# Editing a nanobody against a spoIIIJ-associated R3H domain protein

The target is the single-stranded nucleic acid binding R3H domain-containing protein (spoIIIJ-associated protein) from candidate phyla bacteria.

Target sequence: MKIQEYLEKLIKHLGVEDDFEIVLEETDDRLKIAITVPSSDVALLIGNHGETLEALELLTKLSFKDDFVGKRIMLDVNEYRAALENRLKEKAISMAQLVLETKEAQEMYGLNSYERFLVHSVLAEDESLSGIESVSEDRDEERVLVIKLKEA

Starting nanobody (numbered sequentially, not by an antibody scheme): QVQLQESGGGLVQAGGSLRLSCAASEHTFTLKLMGWFRQAPGKEREFVAAINLDNDRTYYADSVKGRFTISRDNAKRTQYLQMSSLKPEDTAVYYCAAAESLGEWFDPSEYGYWGQGTQVTVSS

A model of the two together, with the target as the first chain:
Amino acid sequence: MKIQEYLEKLIKHLGVEDDFEIVLEETDDRLKIAITVPSSDVALLIGNHGETLEALELLTKLSFKDDFVGKRIMLDVNEYRAALENRLKEKAISMAQLVLETKEAQEMYGLNSYERFLVHSVLAEDESLSGIESVSEDRDEERVLVIKLKEA
Amino acid sequence: QVQLQESGGGLVQAGGSLRLSCAASEHTFTLKLMGWFRQAPGKEREFVAAINLDNDRTYYADSVKGRFTISRDNAKRTQYLQMSSLKPEDTAVYYCAAAESLGEWFDPSEYGYWGQGTQVTVSS
């Protein structure tokens, strides 16, 4: 079964009945798969905190591991990964700038492990924020991301 | 199941260089994060470097930033840690690690696969 036919069947089984597009971009080391569905259906493919998207990507990687040898298969739906990263980046940078200005730590709540990864990554990548560090702390049944000044 | 094997450790004088390798026993296409940790005698295992396999972004501990470089070669299922300007405080057992999920790269509990370790000794 070809990868496009596989994805069409999988998307339909998840409840997307019509009006979706699959675009494949193959390079020397990657196969990028961009799925576009109506905005009313996007939650069916993304799931809670992107967990459905991650599962779809894993299933696709495993099903076609021998068809795209040497290439990493990457899946996205309605540019969800870029949108999530940008939203968290904007919030994290704003909070880090507030930390620099006020010298008071800032906290982010309600993030899963992947979302915390994205925030930590954004803050570590921004050279203008070299005086900032971010850590995660367990509090009761929640893991909180803390943005604060580096210790001298 | 993925098995990781480090190599390239040894004895080197301060200011010298070493290149560590970590080979995977099978395809790494389900892995999302690979990294290096080190442990000196009497100390806790500490983060050294990591690479996000989806986009090749890299992360470094402050103590090694600018001196160490992590990279990978998909064709050989191998990742590398190039170490330069080595100091006696870099002396440790170096462990290769990998994870199937993107999580906090500096936290050893995020990694589900570990190598056996390779000794790096930097003499003064």

All structures and binding effects described here are computed predictions, not measurements.

## Trial 1: E104D and W105F

The model suggests that E104D and W105F together leave affinity about where it was. In CDR3, the shorter Asp104 keeps the salt bridges to target Arg116 and Arg143 and the hydrogen bonds to His120 and Ser136, but stops packing against His120. Phe105 still covers target Phe117 and His120, without reaching Ser121 and Ala124 as tryptophan does. Conserving the charge and the ring appears sufficient here. The starting design remains the parent, on which the next edit is made.

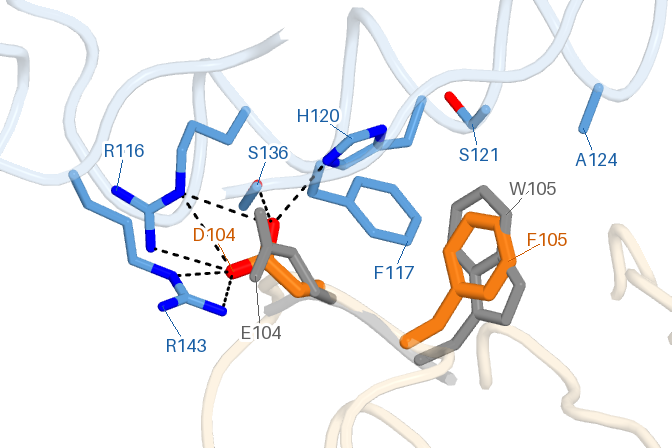
E104D and W105F, with old side chains in gray, new ones in orange, and target residues including Arg116, Phe117, His120 and Arg143 in blue. Each close-up shows one of several predicted models, with close polar atoms joined by dashes; only those that persist from model to model count as bonds in the text.

## Trial 2: W105T

With W105T on the binder, predicted binding falls far below the parent's. Trp105 lies along a target helix, across Phe117, His120, Ser121 and Ala124, whereas threonine reaches only Phe117. Binder Tyr59 also loses hold of target Ser121. A small polar side chain probably leaves too much of this helix uncovered, and the edit is dropped.

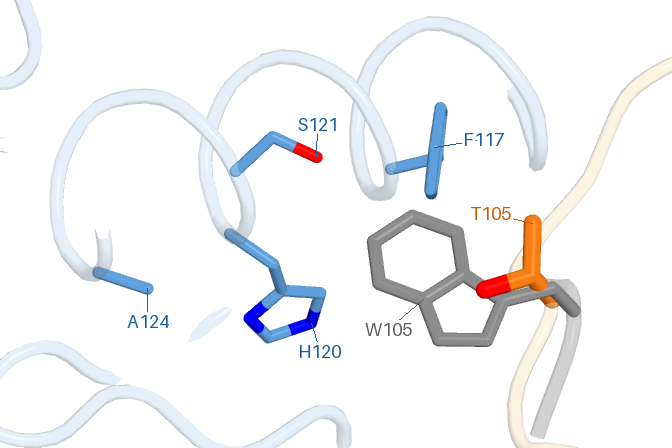
W105T beside target Phe117, His120, Ser121 and Ala124.

## Trial 3: Y59P

Y59P in CDR2 has a roughly neutral influence on predicted binding. Tyr59 rests against target Phe117 and Ser121 and hydrogen-bonds to the latter, while proline makes no lasting contact. Elsewhere, binder Glu110 replaces Asp107 in pairing with target Arg143. The tyrosine's contacts seem dispensable in this setting, and the parent stays.

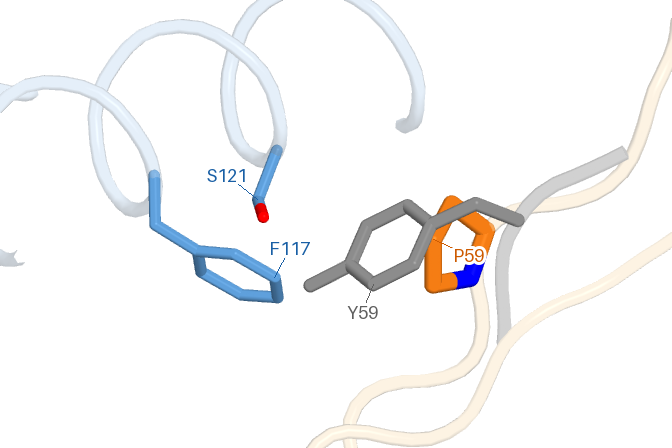
Y59P beside target Phe117 and Ser121.

## Trial 4: D56G

Should D56G be made, recognition of the target is expected to deteriorate sharply. Glycine removes the salt bridge from CDR2 Asp56 to Arg30 on a target strand, and the binder shifts position. Although binder Asp54 now pairs with Arg30, CDR1 loses packing against target Leu58 and Lys65 and a backbone hydrogen bond to target Arg72. Asp56 may therefore help to seat both loops, and it is retained.

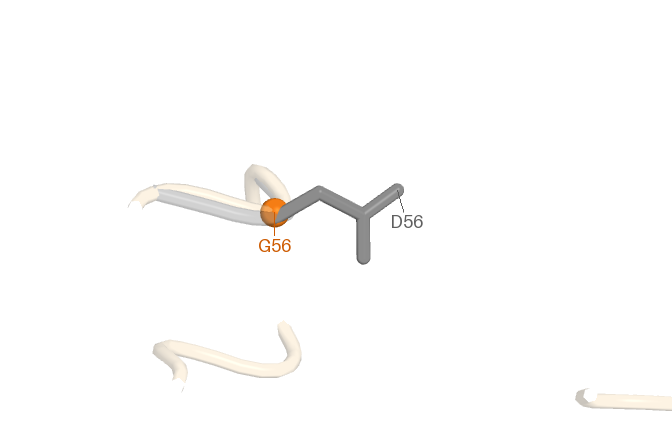
D56G, with the old binder superposed on the new pose and no target residue near enough to be drawn.

## Trial 5: W105Y

Modeling suggests that, upon W105Y, the binder gains affinity for the target. Tyr105 keeps the packing against target Phe117 and His120 but gives up Ser121 and Ala124, while neighboring binder Phe106 picks up target Val135. Taken with the phenylalanine and threonine variants, this points to a need for an aromatic ring that reaches His120. The contacts do not explain tyrosine's advantage, since phenylalanine touches the same residues. This variant becomes the parent.

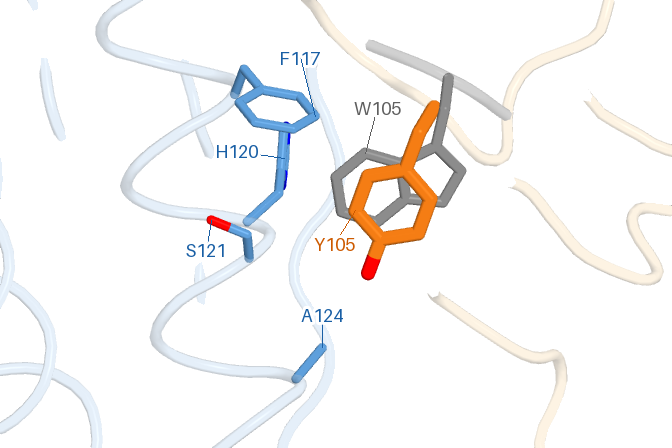
W105Y beside target Phe117, His120, Ser121 and Ala124.

## Trial 6: L53F

Following L53F, predicted binding is greatly reduced. Leu53 in CDR2 lies against Arg72 on a target strand and forms a backbone hydrogen bond to it. Phenylalanine does both as well, so the contacts leave the loss unexplained. The bulkier, more rigid ring may fit less comfortably, and leucine is kept.

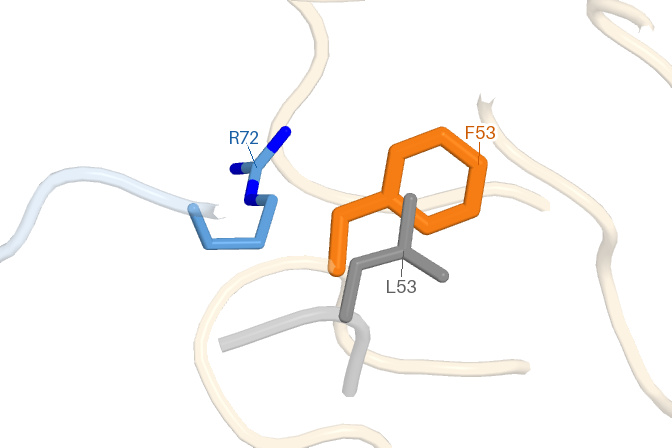
L53F beside target Arg72.

## Trial 7: T28I and L33F

The model suggests that T28I and L33F, both in CDR1, leave affinity essentially unchanged. Thr28 only grazes target Arg72, and isoleucine finds no stable partner. Phe33 turns leucine's marginal contact with target Phe117 into packing, but binder Asn52 loses that same ring and binder Leu102 loses target Tyr114. The gains and losses may offset each other, and neither edit is carried forward.

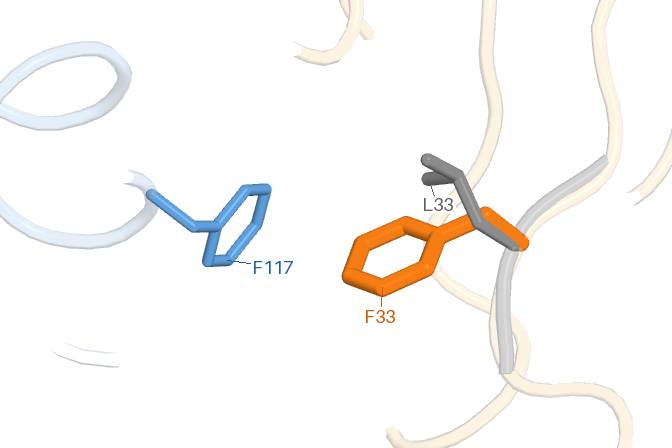
L33F beside target Phe117.

## Trial 8: S101R

With S101R on the binder, predicted binding rises above the parent's. Ser101 in CDR3 hardly reaches target Ser113, whereas the longer arginine packs against it. This also brings a positive charge close to target Arg116, so the benefit more plausibly comes from reach than from charge complementarity. The new parent carries S101R and W105Y.

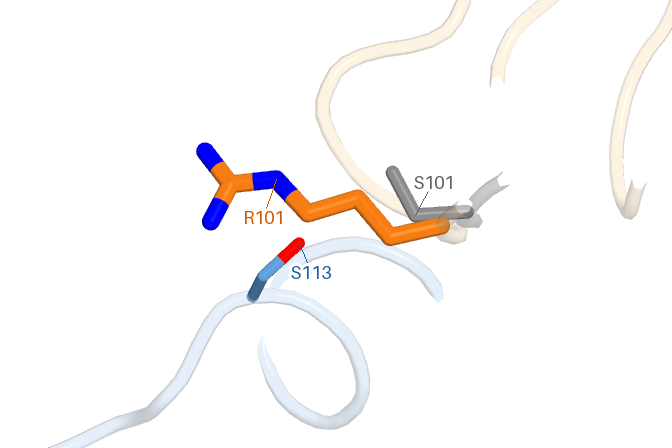
S101R beside target Ser113.

## Trial 9: L53K and R101M

Together, L53K and R101M strongly disfavor predicted binding. No reliable complex emerges, so only the parent's contacts can guide interpretation. Lysine would place a positive charge against target Arg72, and methionine would replace the arginine lying on target Ser113. The effects cannot be separated, and both edits are discarded.

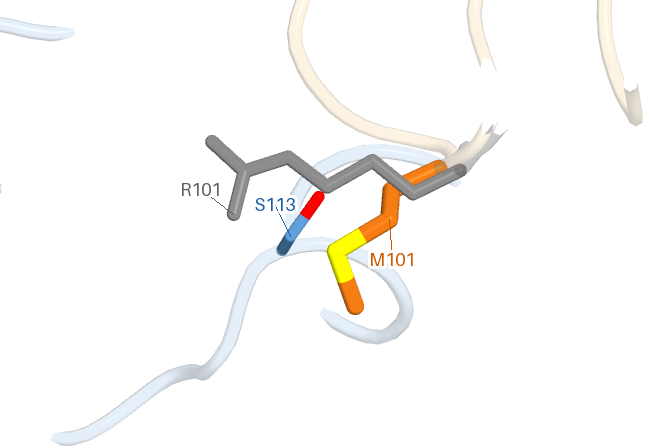
R101M beside target Ser113, with the variant superposed on the parent's pose.

## Trial 10: L102V

Should L102V be made, recognition is expected to deteriorate severely. In the parent, CDR3 Leu102 lies against target Tyr114 and Phe117 and makes a backbone hydrogen bond to Ser113. The variant cannot be placed with confidence. Valine is also hydrophobic, but being shorter and branched near the backbone, it may fail to reach these rings. The parent stands.

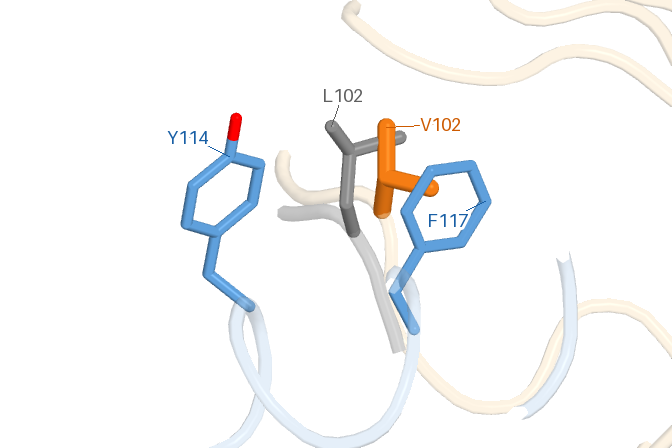
L102V overlaid on the parent's pose, beside target Tyr114 and Phe117.

## Trial 11: L53G

Following L53G, computed binding is much reduced, and the binder's position becomes uncertain. Glycine has no side chain to lay against target Arg72, and its flexibility may also loosen the backbone that hydrogen-bonds to that residue. The edit is rejected.

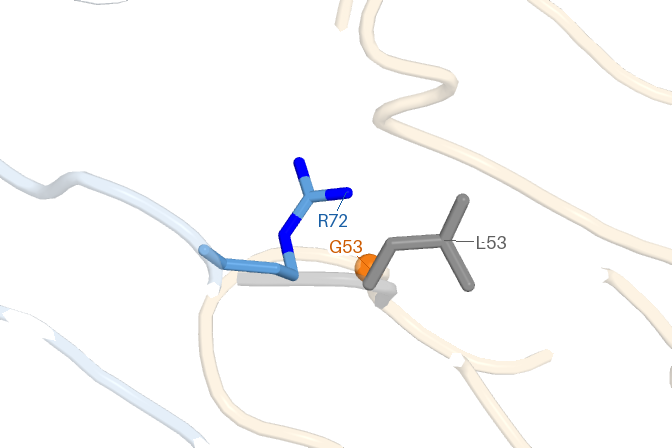
L53G overlaid on the parent's pose, beside target Arg72.

## Trial 12: D54K

The model suggests that D54K leaves affinity far lower than before, with no dependable binding geometry. In the parent, CDR2 Asp54 forms a salt bridge with target Arg72 and a backbone hydrogen bond to target Arg30, while sitting near target Glu57. Lysine might suit that glutamate, but it would repel the arginines, which probably matters more. Asp54 stays.

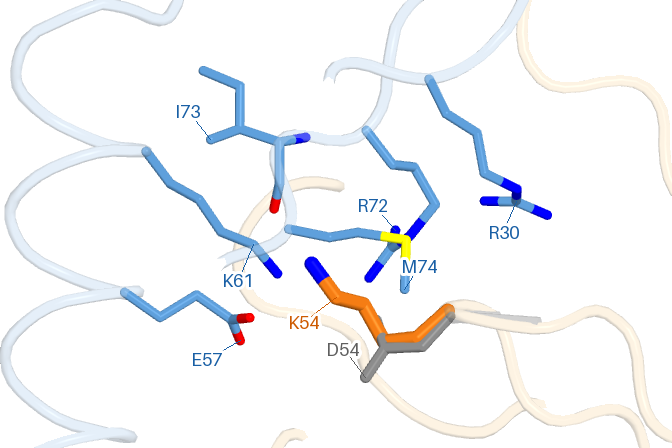
D54K overlaid on the parent's pose, among target residues including Arg30, Glu57, Lys61 and Arg72.

## Trial 13: L102D

With L102D on the binder, predicted binding drops steeply relative to the parent, and the model settles on no trustworthy arrangement. Aspartate would press a short, charged group against target Tyr114 and Phe117, where shedding water is likely to be costly. Like the valine result, this suggests a need for a sizeable nonpolar side chain. The edit is not kept.

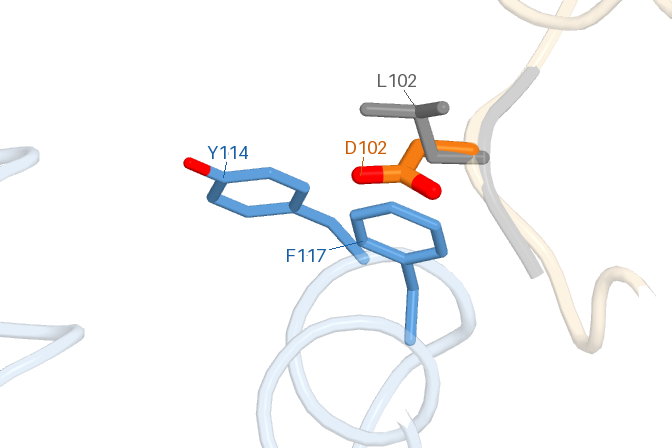
L102D overlaid on the parent's pose, beside target Tyr114 and Phe117.

## Trial 14: L53D

L53D in CDR2 disfavors predicted binding. Asp53 keeps the backbone hydrogen bond to target Arg72 but loses leucine's packing, and no salt bridge forms in its place. That arginine also loses its backbone hydrogen bond with binder Leu31 and its salt bridge with binder Asp54. Nonpolar contact thus appears more useful at position 53 than an opposite charge, and the parent is unchanged.

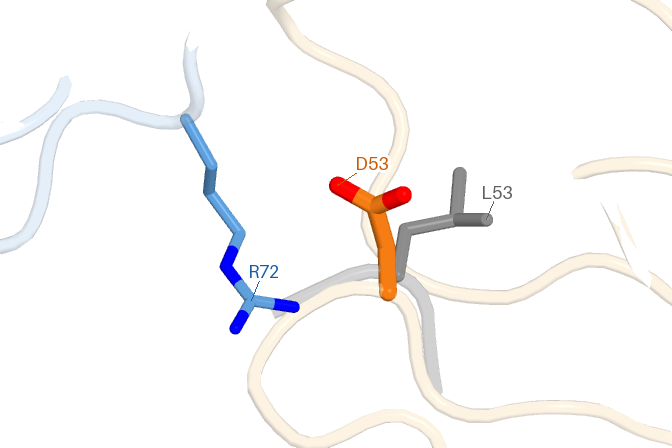
L53D beside target Arg72.

## Trial 15: L53F

Should L53F be made in the parent that now carries Arg101, recognition is again expected to deteriorate sharply. Phe53 preserves leucine's contacts with target Arg72. In CDR3, however, Arg101 and Leu102 lose their contacts with target Ser113, which hydrogen-bonds to binder Glu110 instead. These changes are absent in trial 6, so they offer no general explanation for phenylalanine's cost. Leucine is retained.

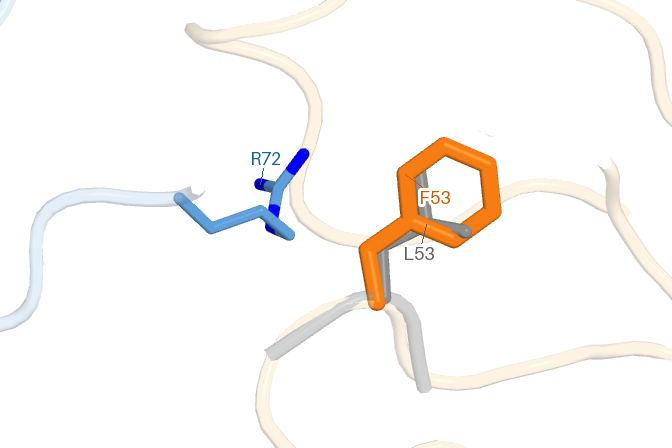
L53F in the Arg101 background, beside target Arg72.

## Trial 16: Y59F and L102F

Modeling suggests that, upon Y59F and L102F, the binder gains affinity. Phe59 lacks the hydroxyl that bonds to target Ser121, but still packs against Phe117 and Ser121 and extends to Glu125. Phe102 keeps leucine's contacts with target Ser113, Tyr114 and Phe117, now offering a ring to an aromatic surface.

Nearby, binder Leu33 settles against target Phe117, and binder Arg101 trades packing for a hydrogen bond with target Ser113. Binder Asp54 also gains contact with target Met74. A closer fit along the helix is plausible, though neither edit can be credited alone. Both pass into the new parent.

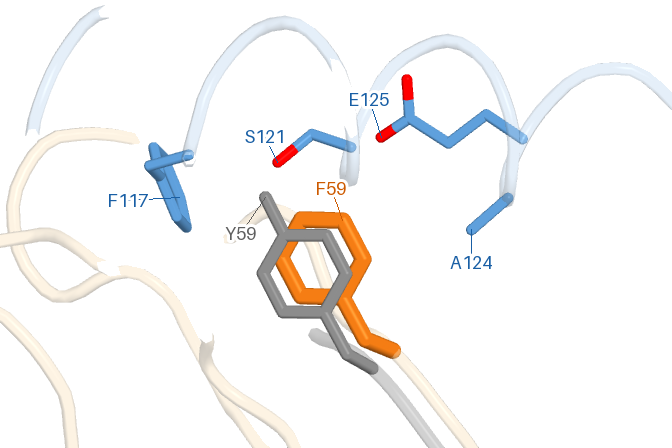
Y59F beside target Phe117, Ser121, Ala124 and Glu125.

## Trial 17: E104P

Following E104P, predicted binding is greatly reduced. Glu104 forms salt bridges with target Arg116 and Arg143 and hydrogen bonds with His120 and Ser136, whereas proline retains only packing against His120. Binder Arg101 also loses its hydrogen bond to target Ser113. Since aspartate is tolerated alongside W105F, the missing carboxylate is a likely cause, although proline may also distort CDR3. The edit is dropped.

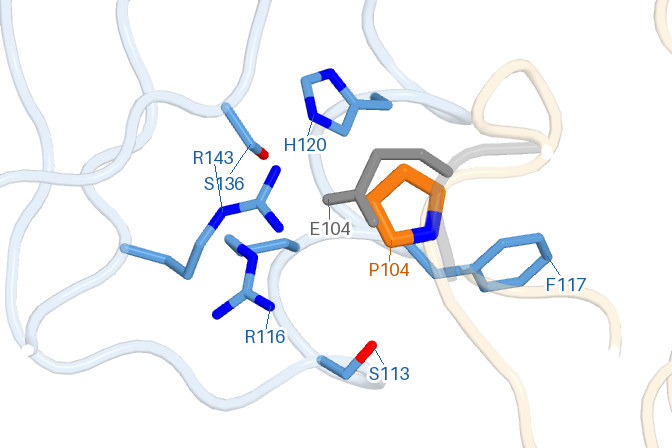
E104P among target residues including Arg116, His120, Ser136 and Arg143.

## Final design: Y59F, S101R, L102F and W105Y

The best design is that of trial 16. It is predicted to bind far better than the starting nanobody, and its interface is modeled with confidence.

Final sequence: QVQLQESGGGLVQAGGSLRLSCAASEHTFTLKLMGWFRQAPGKEREFVAAINLDNDRTFYADSVKGRFTISRDNAKRTQYLQMSSLKPEDTAVYYCAAAERFGEYFDPSEYGYWGQGTQVTVSS

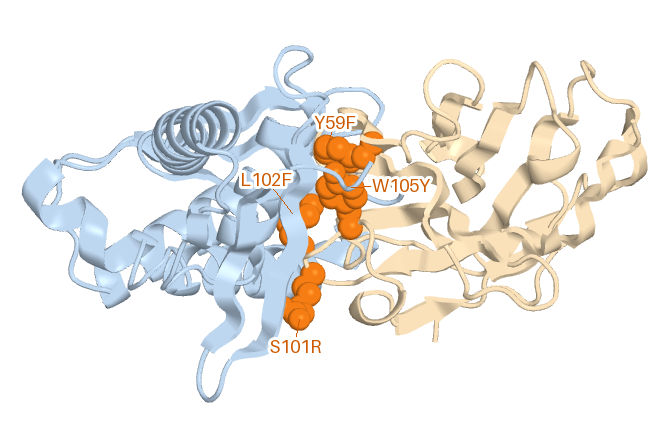
The whole final complex, with the target in pale blue, the binder in pale orange and the side chains that differ from the start as orange spheres.

## What the target wants from a binder

Along the target helix from Ser113 to Glu125, the predictions favor substantial, mostly aromatic side chains. Binder position 105 needs a ring over target Phe117 and His120, with tyrosine the best of those tried. Position 102 needs a large hydrophobic residue against target Tyr114 and Phe117, and does best as phenylalanine in combination with Phe59. Position 59 itself is more permissive, while arginine at 101 usefully extends toward target Ser113.

Around this patch, the predictions favor acids facing the target's arginines: binder Glu104 against Arg116 and Arg143, Asp54 against Arg72, and Asp56 against Arg30. At binder position 53, leucine lying on target Arg72 outperforms every replacement tried.

The changes to avoid are short side chains at 102 or 105, removal or reversal of the negative charge at 54, 56 or 104, and aromatic, charged or glycine substitutions at 53.